# Designing a minibinder against a HicB-like antitoxin

How can one small protein complement aromatic rings, charged side chains and exposed backbone at once? Rings favor nonpolar cover, while polar groups need partners to replace the water they lose. This site on a HicB-like antitoxin domain-containing protein from Clostridia presented all three.

Target sequence: MVYVFPAIFTPVENGYAIRFPDLPGTNSQGSNLANAIYMARDALATWLDYLMDEKAVIPTPSKAKDISLEDGQFSTMIDIDMTAYRRHKNSKAVKKTLSIPSWLNEEAEAQNVNFSAILQDALKEHLGIQTSEK

Starting 93-residue minibinder: SPERDAEVQAYVDKHFPDAPELARRLGLLPGVVDELILFYVAHAYDIMMNDDLSVDEKVRKIENFGEKIAKFMPGFADQFRGFLDEIIELIRQ

Backbone model:
């Protein structure tokens, strides 16, 4: 399920401070706008994950028009797919010892391939699992 | 209640006496820091005082809460851990 909450961005000396008016327990900061949006989404996910773990009520998001801003602040809507977030959080990496032909290993290393990433993509395709980049 | 609010404030004063320095470390305005600390302390206090919860449930909720918000207080993790440890000790009495 996708949740959308307004976040207030306050310019600070080293980037942006972020606060969610509907989620007073959150606190985050980013070094630039792109990082601040990433950090805001992570903070949103972290607090919603806590509320879901505790079976607490998730607040109704405020409307953008109802948010009061001080000089220099702006707001934007931050989204998070909590189904995808909680699924990924519960994924544990395991080690698999595999053997491949030496000629194939040499070719793969010459191209600097990421063996783990390629294996995961191949497994997801074989199993019919949709990738997160879509 | 006024009695609950006073007890919550007493924990804030005991464990977070350096609010201006905390604000500086978090990159936040002092008023925002005061609200954040008050919220966290009140939340943990209300778990402790919830008579519908068993001791084990209270401790689990406090530990999960502390784990989830640890990234939100990097400059004062020790002070917050100290507060939560006191709450857990009181729950187990």
């Amino acid at each position: 399920m996708v949740y959308v909450f307004p976040a207030i961005f306050t310019p600070v000396e080293n980037g942006y401070a972020i606060r969610f008016p509907d989620l007073p327990g959150t606190n985050s900061q980013g070094s630039n706008l792109a990082n601040a949006i990433y950090m805001a989404r992570d903070a949103l996910a972290t607090w919603l994950d806590y509320l879901m773990d505790e079976k607490a009520v998730i607040p109704t998001p405020s409307k953008a028009k109802d948010i009061s801003l001080e000089d220099g602040q702006f707001s934007t809507m931050i989204d998070i797919d909590m189904t995808a977030y909680r699924r990924h959080k519960n994924s544990k990496a395991v080690k698999k010892t595999l053997s491949i032909p030496s000629w194939l290993n040499e070719e793969a290393e010459a191209q600097n391939v990421n063996f783990s990433a390629i294996l995961q993509d191949a497994l997801k395709e074989h199993l019919g699992i949709q990738t997160s980049e879509k | 209640s006024p009695e609950r609010d006073a007890e919550v404030q007493a924990y804030v004063d005991k464990h977070f006496p350096d609010a201006p320095e905390l604000a500086r470390r978090l990159g936040l305005l002092p008023g925002v820091v005061d609200e954040l600390i008050l919220f966290y302390v009140a939340h943990a206090y209300d778990i402790m005082m919830n008579d519908d919860l068993s001791v084990d449930e209270k401790v689990r909720k406090i530990e999960n809460f502390g784990e989830k918000i640890a990234k939100f207080m990097p400059g004062f993790a020790d002070q917050f851990r100290g507060f939560l440890d006191e709450i857990i000790e009181l729950i187990r009495q």

All structures and outcomes here came from computed predictions, not measurements. Each variant introduced mutations into the current lead, the best binder up to that point.

## p.Leu36Thr

Binder Leu36, in helix 3, rested against target Gly25 and Asn27. The variant was predicted to bind more weakly than the current lead. Threonine hydrogen-bonded to Asn27, which apparently did not repay the lost nonpolar packing.

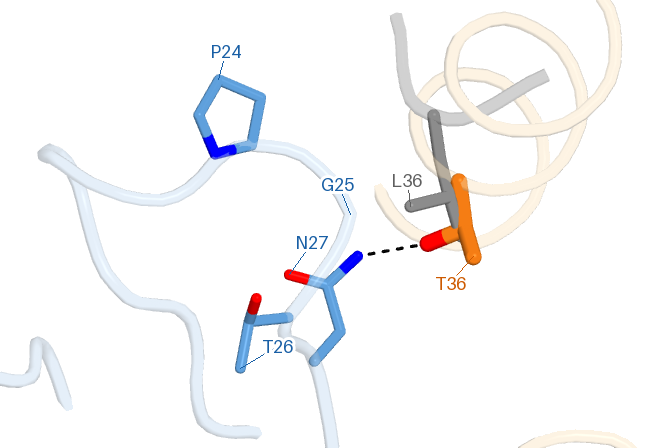
The p.Leu36Thr site, with the old side chain gray, the new one orange, and target Pro24, Gly25, Thr26 and Asn27 blue. These views use one predicted model apiece and draw its polar contacts as dashes; the text follows the consensus of the predictions, so the two can differ.

## p.Leu26Arg

Binder Leu26, in helix 2, only grazed target Asn27 and Gln29. The predicted effect on affinity was detrimental. Arginine found no lasting partner, and binder Phe72 lost its contacts with target Thr26 and Asn27, suggesting an indirect cost.

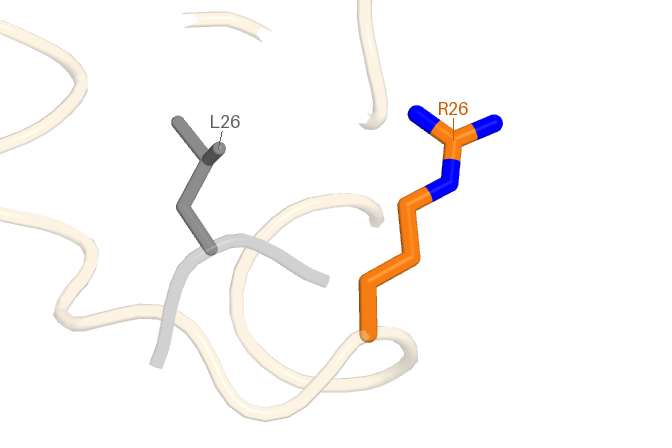
The p.Leu26Arg site, with the old binder overlaid on the new pose and no target residue close enough to draw.

## p.Phe65Trp and p.Phe72Gln

In helix 4, binder Phe65 touched target Trp47 and Tyr50, while Phe72 covered target Gly25 through Asn27, Ala43 and Thr46. Modelled binding was far weaker than in the current lead. Tryptophan kept both aromatic partners, but glutamine retained only Ala43. That lost coverage may have mattered, although neither mutation was tested alone.

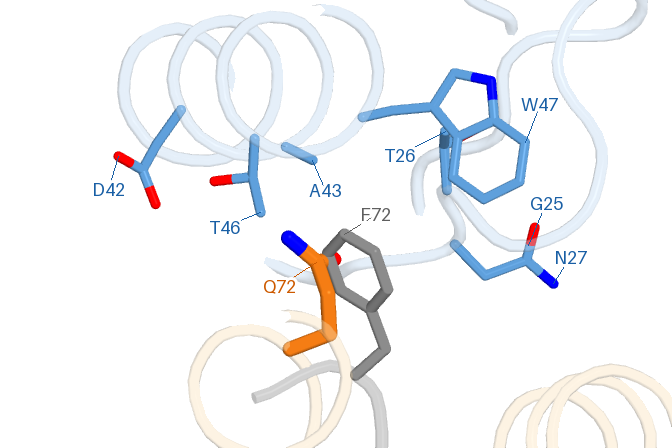
The p.Phe72Gln site with target Gly25 through Asn27, Asp42, Ala43, Thr46 and Trp47.

## p.Tyr40Trp and p.His43Phe

In helix 3, binder Tyr40 hydrogen-bonded to the backbone of target Gly25, and binder His43 to target Tyr50. Predicted affinity fell sharply. Tryptophan preserved the backbone bond but not the packing against Gly25, while phenylalanine met target Trp47 and Tyr50 without a hydrogen bond. Either loss could have contributed.

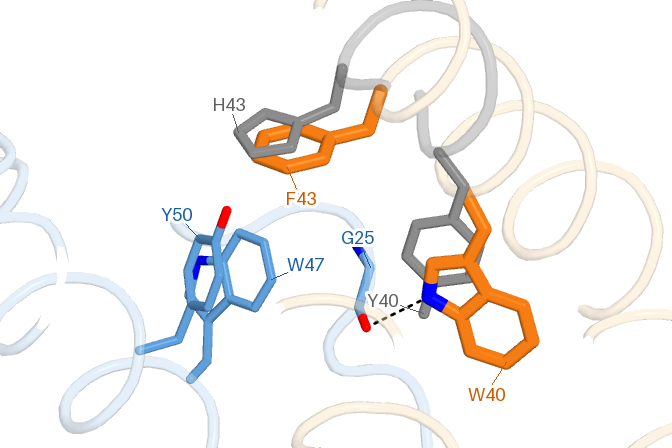
The p.Tyr40Trp and p.His43Phe sites with target Gly25, Trp47 and Tyr50.

## p.Gln79Gly

Binder Gln79, in helix 5, had no persistent target contact. The variant was expected to bind far less avidly than the current lead. Glycine made no contact either, but binder Ile69 and Lys71 lost theirs as others formed. Glycine's flexibility may have destabilized a supporting helix.

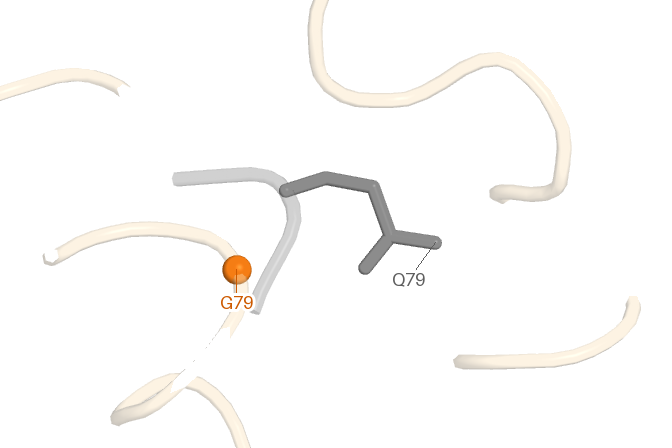
The p.Gln79Gly site, with no target residue close enough to draw.

## p.Lys71Asn

Binder Lys71, in helix 4, formed a salt bridge with target Asp42 and a hydrogen bond with target Thr46. This variant was predicted to bind more weakly. Asparagine kept neither interaction, probably because it is shorter and uncharged.

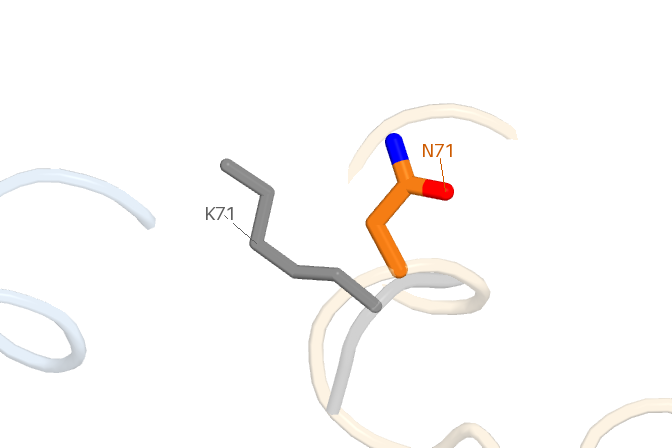
The p.Lys71Asn site, with the old binder overlaid on the new pose and no target residue in range.

## p.Asn64Ser

Binder Asn64, in helix 4, hydrogen-bonded to target Glu54. The computed effect on affinity was unfavorable. Serine kept that bond, while target Trp47 exchanged binder Ile69 for Phe72 as a neighbor. The contacts offered no clear explanation.

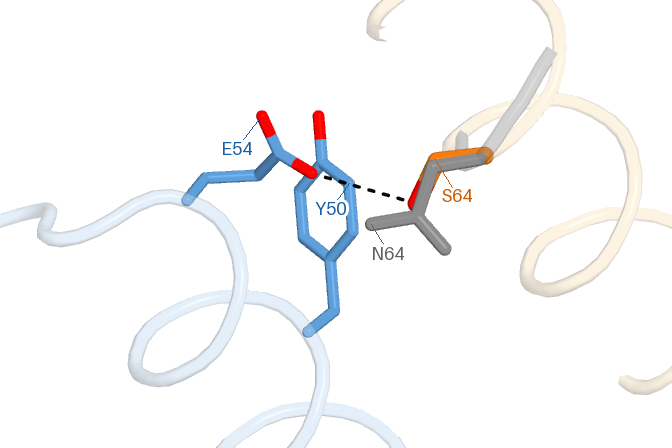
The p.Asn64Ser site with target Tyr50 and Glu54, the old binder overlaid on the new pose.

## p.Phe39Glu

Binder Phe39, in helix 3, nestled against target Pro24, Gly25 and Trp47. Modelled binding was far weaker than in the current lead. Glutamate touched only Pro24, and binder Phe72 lost hold of target Thr26 and Asn27. In this background, the ring may have helped seat neighboring contacts.

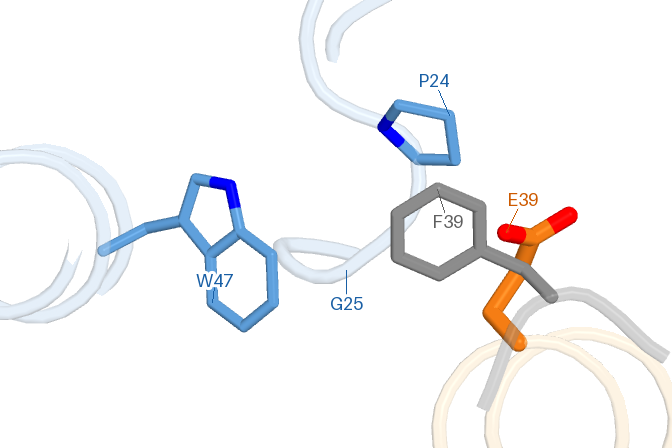
The p.Phe39Glu site with target Pro24, Gly25 and Trp47.

## p.Lys71Gly

This mutation removed the binder side chain that reached target Asp42 and Thr46. Predicted affinity fell. Glycine, like asparagine, engaged neither, again suggesting that those polar links were useful in the starting pose.

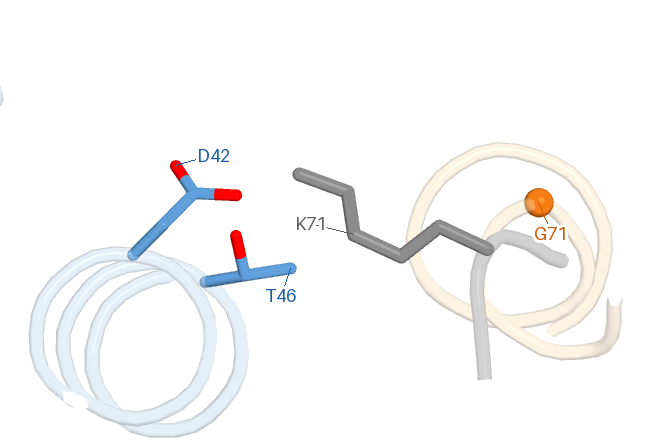
The p.Lys71Gly site with target Asp42 and Thr46.

## p.Lys68Phe

Binder Lys68, in helix 4, formed salt bridges with target Asp49 and Asp53 and leaned on Tyr50, but sat near the target's positive Lys89. The variant was expected to bind more avidly and became the current lead.

The pose shifted, and phenylalanine settled against target Thr46, Trp47 and Tyr50. The binder loop carrying Leu28 and Leu29 gained contacts with target Val12 and Gln29, while binder Lys71 lost its polar links. Aromatic burial and relief of charge repulsion plausibly outweighed the salt bridges, which often contribute little when exposed to water.

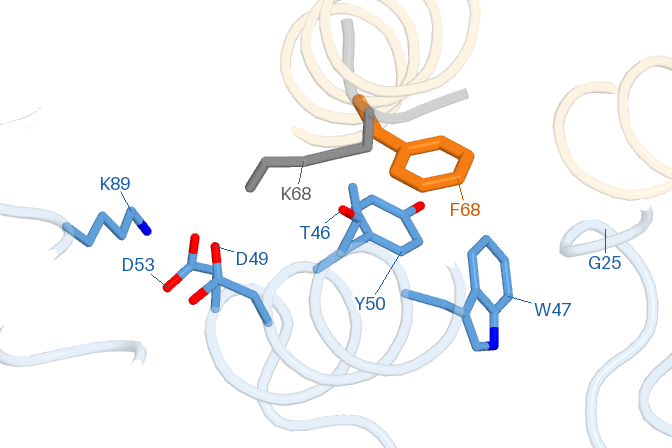
The p.Lys68Phe site with target residues including Thr46, Trp47, Asp49, Tyr50, Asp53 and Lys89.

## p.His43Val and p.Asn64Tyr

Binder His43 and Asn64 hydrogen-bonded to target Tyr50 and Glu54, respectively. The variant was predicted to bind far more weakly than the new lead. Valine made no stable contact, tyrosine lay against Tyr50, and the pose shifted, undoing the recently gained loop contacts. The hydrogen bonds may have helped position the binder, but their roles were not separated.

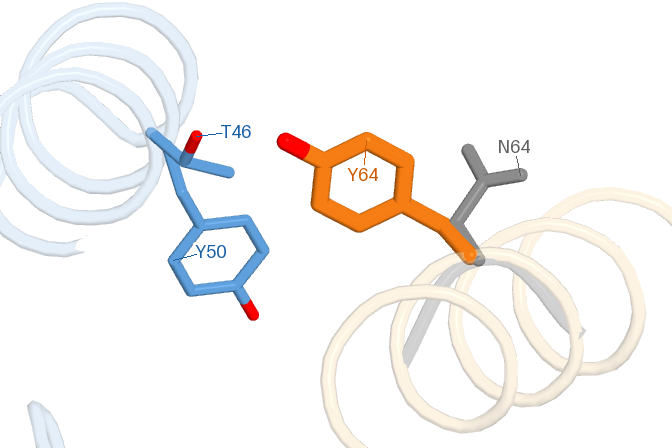
The p.Asn64Tyr site with target Thr46 and Tyr50, the old binder overlaid on the new pose.

## p.Leu29Ile and p.Phe72Arg

Binder Leu29 touched target Val12 and Gln29, while binder Phe72 now rested on target Thr26, Ala43 and Thr46. The predicted effect on affinity was beneficial, and both mutations joined the current lead.

Isoleucine kept the loop's contacts and added target Ala17. Arginine hydrogen-bonded to the backbone of target Thr26 and Asn27, a job suited to its long reach and multiple donors. Either mutation, or both, could explain the gain.

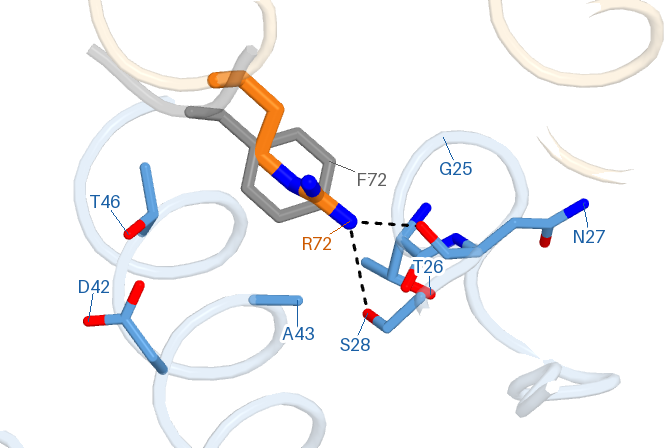
The p.Phe72Arg site with target Gly25 through Ser28, Asp42, Ala43 and Thr46.

## p.Asn64Arg and p.Phe65Met

Binder Asn64 still bonded to target Glu54, and binder Phe65 lay against target Trp47 and Tyr50. Modelled binding was weaker than in the current lead. Arginine touched Tyr50 and Glu54 and formed a salt bridge with target Asp53, but methionine merely brushed Tyr50. The new charge pair perhaps could not offset the lost aromatic packing and hydrogen bond.

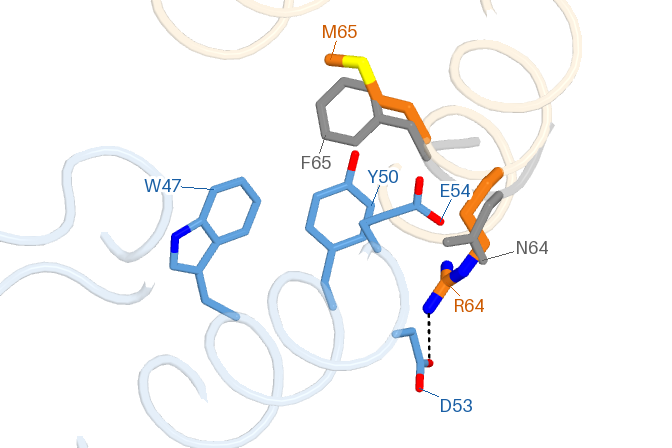
The p.Asn64Arg and p.Phe65Met sites with target Trp47, Tyr50, Asp53 and Glu54.

## p.Phe39Glu in a new background

Binder Phe39 still contacted target Pro24, Gly25 and Trp47. Predicted affinity stayed about level, and the current lead kept phenylalanine. Glutamate again touched only Pro24, but nothing was lost elsewhere. With Ile29, Phe68 and Arg72 present, the binder may have depended less on this ring.

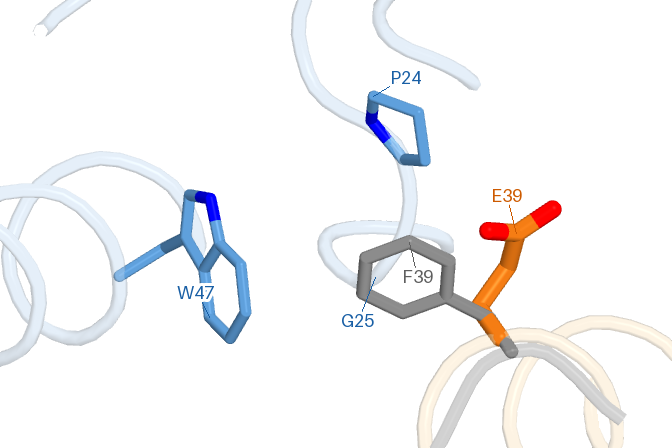
The p.Phe39Glu site in this background, with target Pro24, Gly25 and Trp47.

## p.Gly27Arg

Binder Gly27, in the loop, made a backbone hydrogen bond with target Gln29. The variant was expected to bind far less avidly. Arginine lost that bond, and binder Ile29 and Phe65 parted from target Ala17 and Trp47, respectively. Glycine probably allowed a loop shape that arginine could not easily adopt.

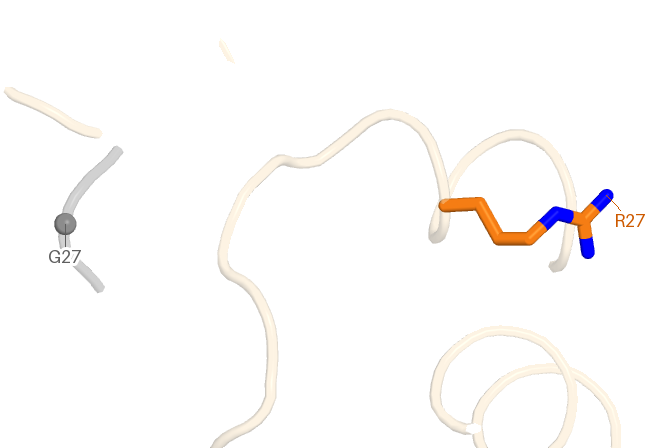
The p.Gly27Arg site, with the old binder overlaid on the new pose and no target residue in range.

## p.Arg60Lys

Binder Arg60, in helix 4, formed a salt bridge with target Glu54. The variant was predicted to bind about as strongly as the current lead and was not kept. Lysine had no lasting partner, suggesting that the bridge was dispensable, perhaps because binder Lys61 and Asn64 also served Glu54.

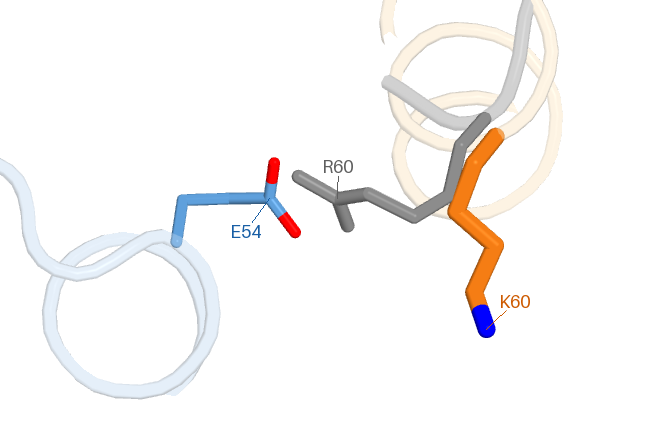
The p.Arg60Lys site with target Glu54.

## p.Val32Leu

Binder Val32, in helix 3, touched target Asn27 and Ser28. The computed effect on affinity was favorable, and the mutation was kept. Leucine reached target Ala17 and Arg19, stayed against Asn27 and added a backbone hydrogen bond to it. Binder Glu35 also gained a salt bridge with Arg19. The longer side chain likely fitted the target's strand surface better.

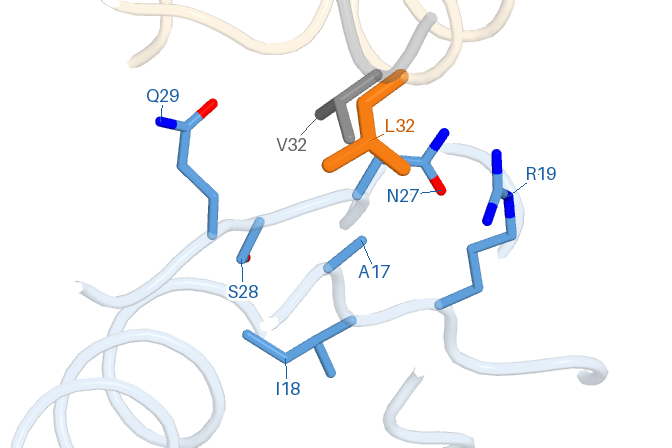
The p.Val32Leu site with target Ala17 through Arg19 and Asn27 through Gln29.

## The final design

The best design combined p.Leu29Ile, p.Val32Leu, p.Lys68Phe and p.Phe72Arg. It was predicted to bind far better than the start, with a confidently modelled interface.

Final sequence: SPERDAEVQAYVDKHFPDAPELARRLGLIPGLVDELILFYVAHAYDIMMNDDLSVDEKVRKIENFGEFIAKRMPGFADQFRGFLDEIIELIRQ

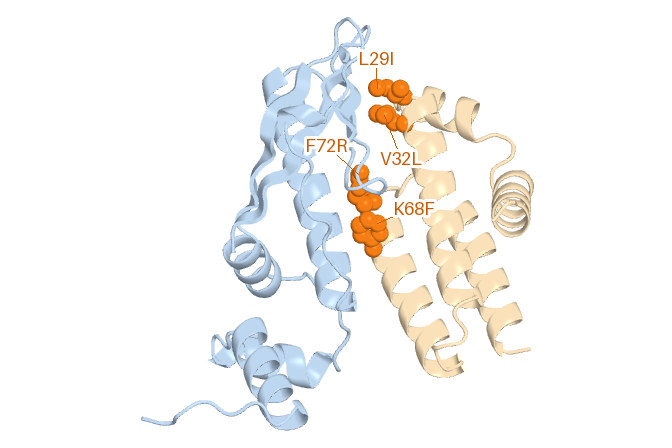
The final complex, with the target pale blue, the binder pale orange and the mutated side chains as orange spheres.

## What this target wants

The predictions favored aromatic cover for the target's Trp47 and Tyr50 patch, most clearly phenylalanine at binder position 68, with Phe65 alongside. Against the target's strands, they favored aliphatic side chains, Leu32 and possibly Ile29, next to a loop retaining Gly27. The target's Gly25 to Asn27 loop suited packing from binder Leu36 and hydrogen-bond donors such as Tyr40 and Arg72, though those two positions changed only in paired mutations. Binder His43 and Asn64 supplied polar links to target Tyr50 and Glu54.

The predictions disfavored glycine at the binder's helical positions 71 and 79, arginine at 26 and 27, and smaller polar residues at 36 and 64. Glutamate at 39 was very costly in one background and tolerated in another, so each preference deserves rechecking when the surrounding interface changes.